# Reading a minibinder interface, mutation by mutation

An arginine juts from a helix amid the binding site on the target, a DUF4145 domain-containing protein. The site also includes alanines and leucines, several acidic side chains and a lysine-bearing loop.

Target sequence: MIYPIGVIRDPCPKEVPPEIALDYKEACLVEHLSKKAAAALARRCLQNMLHQQNISKKNLSEEIDEAMKSLPTHLSKEIDGIRVIGNFAAHPIKSESTGEIVDVEEGETEWILNVLEGLFDFYYVAPERTKAKRNALNAKLQSAGKPNLK

Starting minibinder, 91 residues: SAHAILDRAFREMFRVAREVVEKTLPADVARREIRRIFERAKRELKRLGLEDRLEELVNMFNDVMALKKEFYEYRMRREAAEARGEPPESQ

Co-folded model of the target and the binder:
């Protein structure tokens, strides 16, 4: 009844805005009922996150293209993979080694959720960490009578 | 904005689809409510001259209706197994 066994995803970082975190948390919660539903929520989370970064195009595929221009290479490769996996109308992918139909839905949700976690760090967590470090250094500079960092 | 309309429509339609399992909402009630939300969003997009986003809204509606069906089928399998004293089918 209760799944997954022995695997627990990290909590959504507190730096992630509530409306973005809601879709991520709901995707994690419904995964045991429907991987398609979890993937849909994860894609919406991604799209809304990109919109907050002022990346807004006709569809998610074009938004991913734009996002890749400003992402580190490793994140660009990961987000690009989401387009290959597809959506609810996912088509069976034939294994080239066996000729059998491959059901990519089992890995799709995991892939998208992993991409989201990396993007949460890039867009939200790392900038706040940098800000906190700069604030701490500025406080030391100020107590020494020196100007703040530029 | 178009993104706000589309995001709200998806969230509301998906919530109704999820309630088929979470609250045992009748599937025909869920279908009608999801369509009502879809039609409201469609009218709003048209009123604002955002007809170029209607394709995305239609795809969204179709996706949510497929999810609703999947939730309903899950509920039916679970209820049938419970009625027979069997565990749910592994799937």
């Amino acid at each position: 009844m209760i799944y997954p066994i022995g695997v627990i995803r990290d909590p959504c970082p507190k730096e992630v805005p509530p409306e973005i975190a809601l879709d991520y948390k709901e995707a994690c919660l419904v995964e045991h009922l429907s991987k398609k539903a979890a993937a849909a929520l994860a894609r919406r989370c991604l799209q809304n996150m990109l919109h907050q970064q002022n990346i807004s195009k006709k569809n998610l595929s074009e938004e991913i293209d734009e996002a890749m221009k400003s992402l580190p290479t490793h994140l660009s490769k990961e987000i690009d993979g989401i387009r290959v996996i597809g959506n609810f109308a996912a088509h069976p992918i034939k294994s080239e080694s066996t000729g059998e139909i491959v059901d990519v839905e089992e890995g799709e949700t995991e892939w998208i959720l992993n991409v989201l976690e990396g993007l949460f760090d890039f867009y939200y967590v790392a900038p706040e960490r940098t800000k906190a470090k700069r604030n701490a250094l500025n406080a030391k500079l100020q107590s020494a009578g020196k100007p703040n960092l530029k | 904005s178009a993104h706000a309309i589309l995001d709200r429509a998806f969230r509301e339609m998906f919530r109704v689809a999820r309630e088929v399992v979470e609250k045992t909402l009748p599937a025909d009630v869920a279908r009608r409510e999801i369509r009502r939300i879809f039609e409201r969003a469609k009218r709003e997009l048209k009123r604002l001259g955002l007809e170029d986003r209607l394709e995305e809204l239609v795809n969204m509606f179709n996706d949510v209706m497929a999810l609703k069906k999947e939730f309903y089928e899950y509920r039916m399998r679970r209820e049938a197994a419970e009625a027979r004293g069997e565990p749910p089918e592994s799937q």

That arginine is the target's Arg44, and the binder faces the site with helices 1 and 3. All structures and effects on binding here come from computation, not experiment. Each step makes one mutation in the baseline, the best binder design so far.

## Step 1

Problem: How would binding shift with lysine in place of Leu6?

Solution: It is predicted to stay about the same, so the baseline stands. On helix 1, Leu6 only grazes target Arg44, and lysine finds no lasting partner, suggesting that this position contributes little.

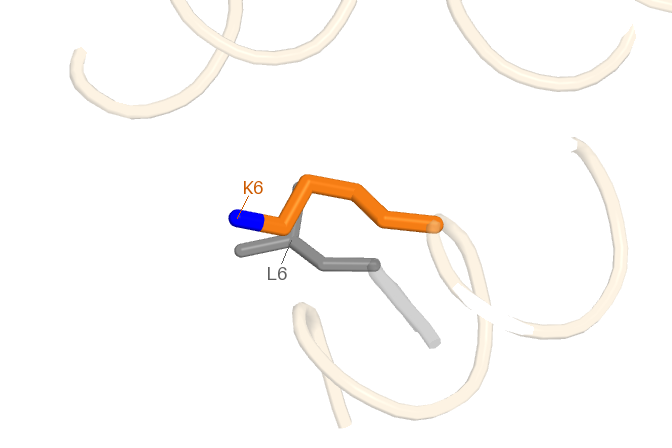
Lysine (orange) in place of Leu6 (gray), with no target residue (blue in other close-ups) near enough to draw. In every panel, a dashed line is a polar contact in that particular model; the text follows the consensus of the predictions, so the two can differ.

## Step 2

Problem: Is tyrosine in place of Arg53 a gain-of-affinity mutation?

Solution: Yes, predicted affinity improves greatly, and Tyr53 joins the baseline. Arg53, on helix 3, has no stable target contact, whereas tyrosine rests against Lys58 in the target's loop. An aromatic ring plausibly suits lysine's hydrocarbon stem better than another positive charge does. Binder His3 also gains a hydrogen bond to the backbone of target Lys57.

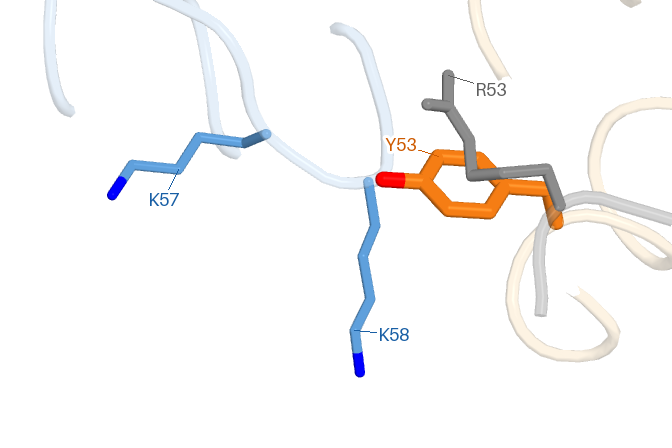
Tyrosine in place of Arg53, with target Lys57 and Lys58.

## Step 3

Problem: Is the variant with tyrosine in place of Phe71 a stronger or weaker binder than the baseline?

Solution: Much weaker, by prediction, so Phe71 stays. This helix 3 ring lies against target Val30, Leu33 and Ala37, while tyrosine keeps only Leu33. Binder Phe14 also loses target Ala37. The added hydroxyl probably fits poorly on this nonpolar patch.

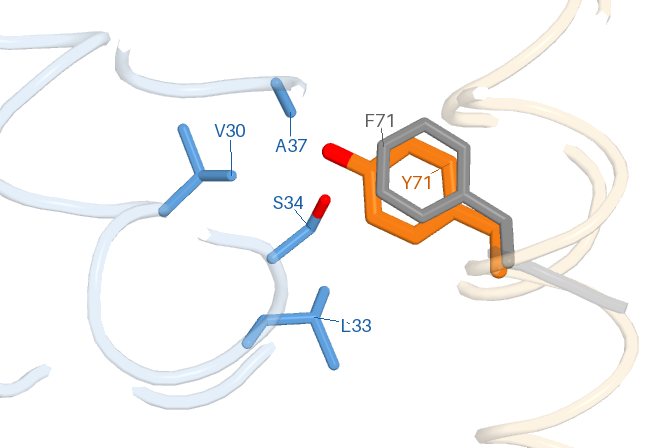
Tyrosine in place of Phe71, with target Val30, Leu33, Ser34 and Ala37.

## Step 4

Problem: Would tyrosine in place of Asp52 be expected to raise or lower binding?

Solution: It is expected to raise it, and Tyr52 is carried forward. Asp52, on helix 3, scarcely reaches target Lys58. Tyrosine packs against that lysine, and binder Glu55 gains a salt bridge to it. The benefit likely comes from surrounding the lysine with both a ring and an opposite charge.

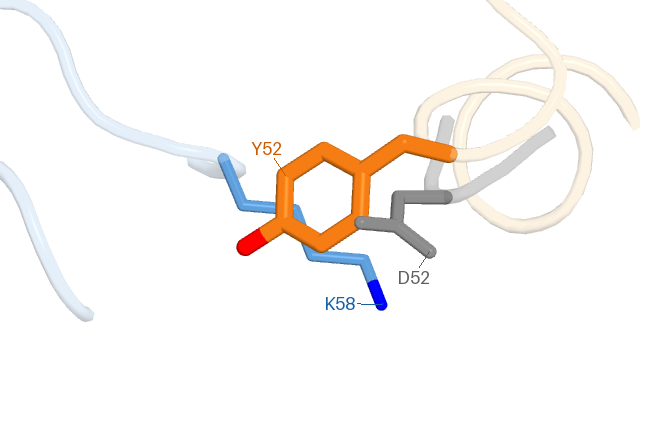
Tyrosine in place of Asp52, with target Lys58.

## Step 5

Problem: Is complex formation favored or disfavored by alanine in place of Leu67?

Solution: Favored, in the prediction, and Ala67 enters the baseline. Leucine on helix 3 touches target Lys36 and Ala37; alanine retains only Ala37. Elsewhere, binder Phe10 gains packing with target Leu41 and binder Glu56 a hydrogen bond to target Gln47, although losses include binder Glu70's salt bridge to target Lys36. A smaller side chain may let the helices settle more comfortably.

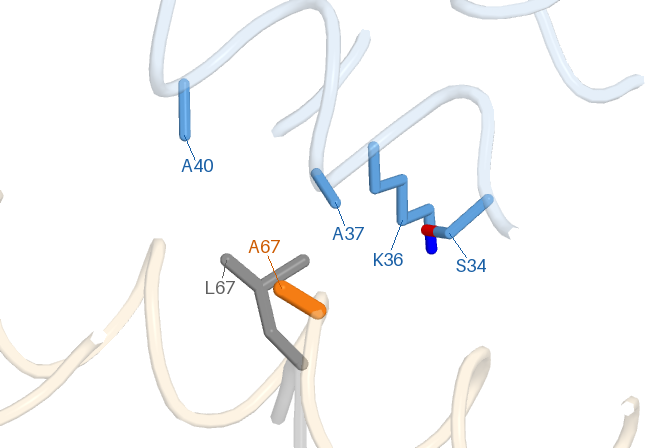
Alanine in place of Leu67, with target Ser34, Lys36, Ala37 and Ala40.

## Step 6

Problem: A quick check on glycine in place of Ala66: gain, loss or wash?

Solution: A predicted wash, so Ala66 remains. Either residue at this helix 3 position only brushes target Lys36, so the methyl group seems to add little to the interface.

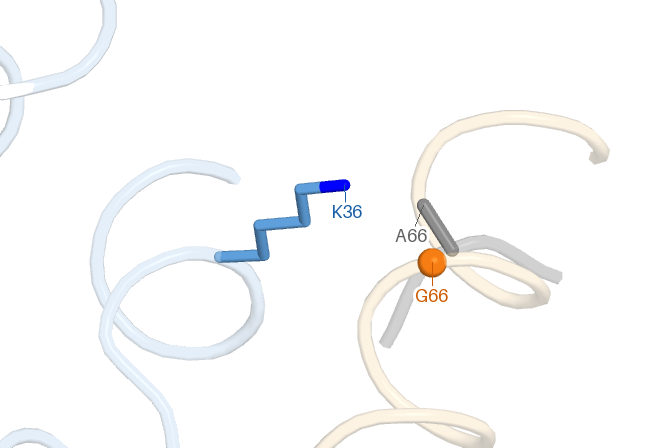
Glycine in place of Ala66, with target Lys36.

## Step 7

Problem: How would binding shift if the binder took on asparagine in place of Glu56?

Solution: Little shift is predicted, and Glu56 is kept. Both side chains reach from helix 3 to hydrogen-bond with target Gln47 and touch target Asn59. Asparagine loses the bond to the backbone of target Leu60, but binder Tyr52 gains one to the backbone of target Lys58, perhaps compensating.

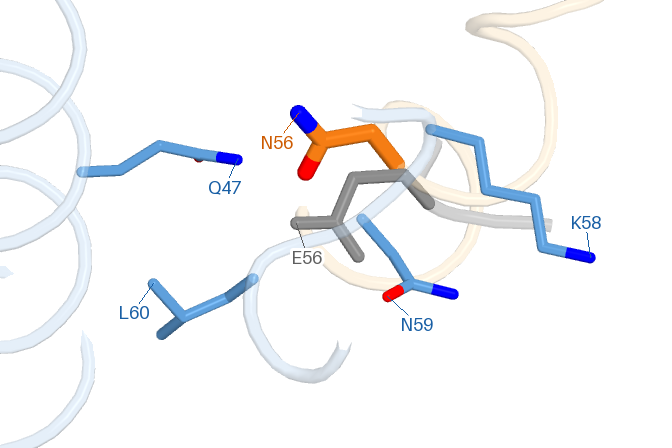
Asparagine in place of Glu56, with target Gln47, Lys58, Asn59 and Leu60.

## Step 8

Problem: Does tyrosine in place of Phe14 bring a gain in affinity?

Solution: No, computed affinity is essentially unchanged, and the baseline holds. Phe14, on helix 1, contacts target Ala37 and Leu41. Tyrosine keeps Leu41 and trades Ala37 for packing and a hydrogen bond with target Glu26. Having a polar partner may be why this hydroxyl is tolerated.

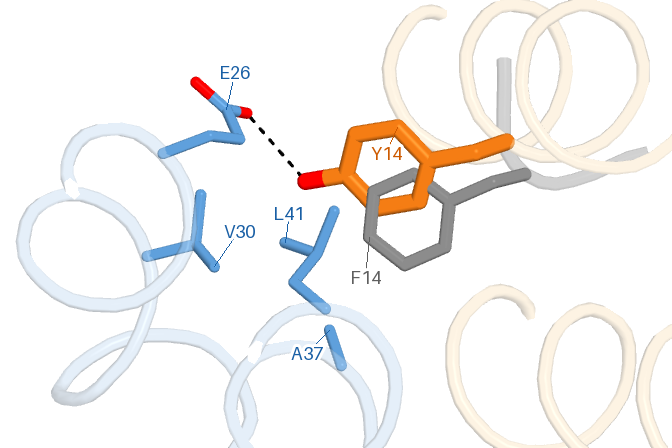
Tyrosine in place of Phe14, with target Glu26, Val30, Ala37 and Leu41.

## Step 9

Problem: Does histidine in place of Arg11 make a stronger or weaker binder?

Solution: Neither; it is modelled as on par with the baseline, which keeps Arg11. The salt bridge from helix 1 to target Asp23 gives way to a hydrogen bond and packing with the same residue, apparently an even exchange.

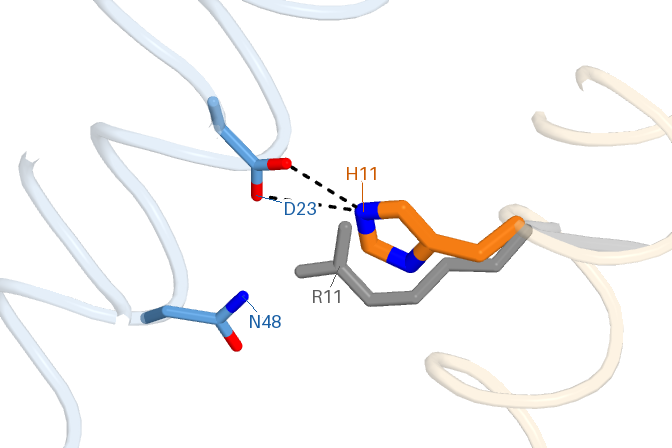
Histidine in place of Arg11, with target Asp23 and Asn48.

## Step 10

Problem: Relative to the baseline, would aspartate in place of Glu55 raise or lower binding?

Solution: Neither is expected, so Glu55 stays. Both acids form a salt bridge from helix 3 to target Lys58, so the shorter reach appears sufficient.

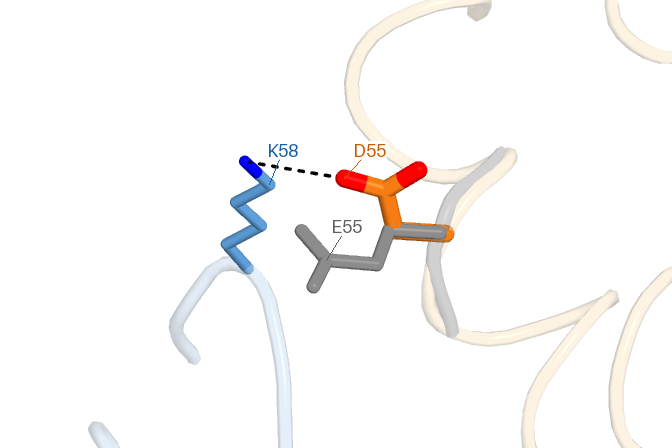
Aspartate in place of Glu55, with target Lys58.

## Step 11

Problem: Does serine in place of Arg18 favor or disfavor complex formation?

Solution: Neither, as computed, and Arg18 is retained. In this baseline the helix 1 arginine merely skims target Glu26 and Val30. Serine makes no persistent contact, but there is probably little to lose.

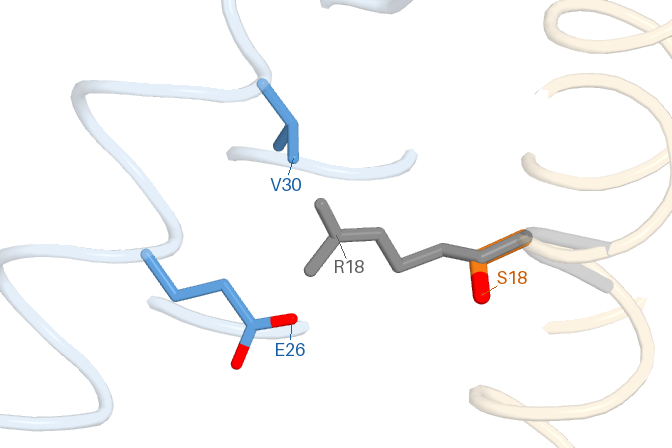
Serine in place of Arg18, with target Glu26 and Val30.

## Step 12

Problem: Tyrosine in place of Asp7: gain, loss or wash?

Solution: A large predicted loss, so Asp7 stays. From helix 1, aspartate forms a salt bridge with target Arg44 and a hydrogen bond with target Asn48. Tyrosine makes neither, and the binder shifts, leaving the ring against target Val30. Binder His3 and Glu56 lose hydrogen bonds too. The small acid likely helps hold the binder in register.

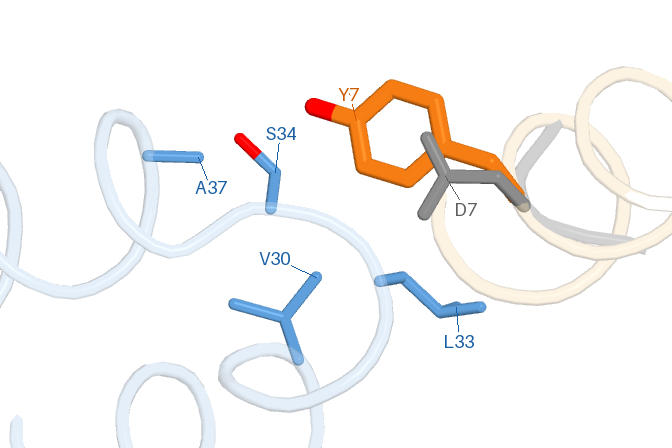
Tyrosine in place of Asp7, with the old binder laid onto the new pose, beside target Val30, Leu33, Ser34 and Ala37.

## Step 13

Problem: How would binding respond to leucine in place of Phe71?

Solution: It is predicted to hold about level, and Phe71 remains. In the current baseline this helix 3 residue meets target Leu33, Ser34 and Ala37, and leucine does the same. Together with step 3, this suggests that nonpolar character matters more here than an aromatic ring.

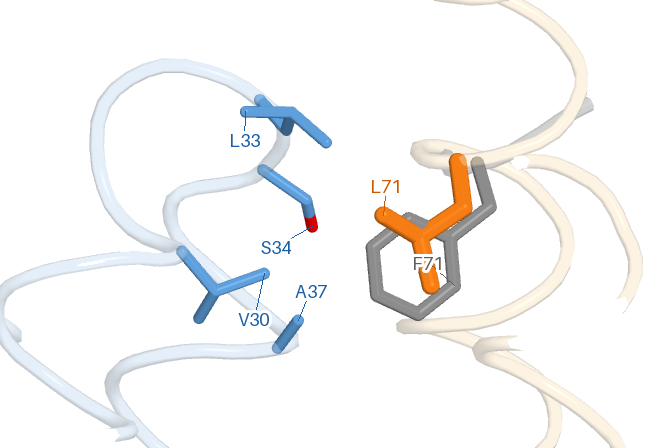
Leucine in place of Phe71, with target Val30, Leu33, Ser34 and Ala37.

## Step 14

Problem: Is aspartate in place of Phe10 a gain-of-affinity mutation?

Solution: No, it sharply reduces predicted affinity, and Phe10 is kept. The helix 1 ring covers target Ala40, Leu41 and Arg44. Aspartate contacts only Arg44, adding a salt bridge that apparently cannot repay the lost hydrophobic packing.

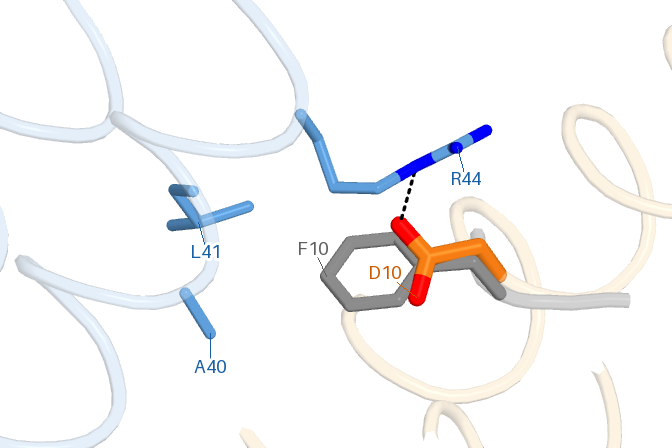
Aspartate in place of Phe10, with target Ala40, Leu41 and Arg44.

## Step 15

Problem: Is complex formation favored or disfavored by tryptophan in place of Ala67?

Solution: Strongly disfavored, in the prediction, so Ala67 stays. Tryptophan reaches from helix 3 to target Lys36 and Ala40 as well as Ala37, but the binder moves. Binder Asp7 loses its hydrogen bond to target Asn48, and binder Arg11 comes near the similarly charged target Arg44. With alanine also outranking leucine, bulk here seems to disturb the wider fit.

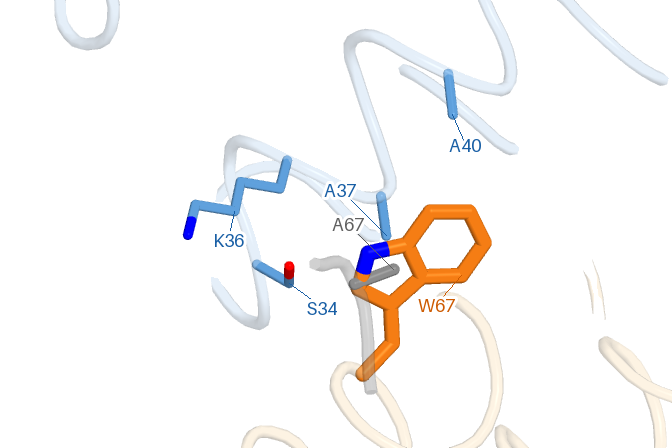
Tryptophan in place of Ala67, with target Ser34, Lys36, Ala37 and Ala40.

## What this target wants

The best design carries Tyr52, Tyr53 and Ala67, and is predicted to bind far better than the start.

Final sequence: SAHAILDRAFREMFRVAREVVEKTLPADVARREIRRIFERAKRELKRLGLEYYLEELVNMFNDVMAAKKEFYEYRMRREAAEARGEPPESQ

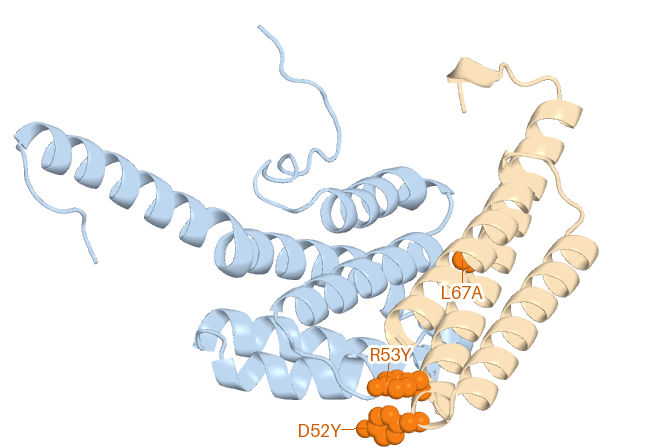
The whole final complex, with the target pale blue, the binder pale orange and side chains that differ from the start as orange spheres.

On binder helix 1, the predictions favor a small acid at position 7, facing target Arg44 and Asn48, and a hydrophobic ring at 10, over target Ala40, Leu41 and Arg44. Position 11 accepts arginine or histidine opposite target Asp23, and 14 accepts phenylalanine or tyrosine.

On helix 3, they favor tyrosines at 52 and 53 against target Lys58, with either acid at 55 alongside. Position 67 does best small, opposite target Ala37, while 71 suits nonpolar phenylalanine or leucine beside target Leu33. Binder positions 6, 18, 56 and 66 tolerate the mutations tried.

The predictions argue against tyrosine at binder position 7 or 71, an acid at 10 and bulk at 67, even when the new side chain makes contacts of its own.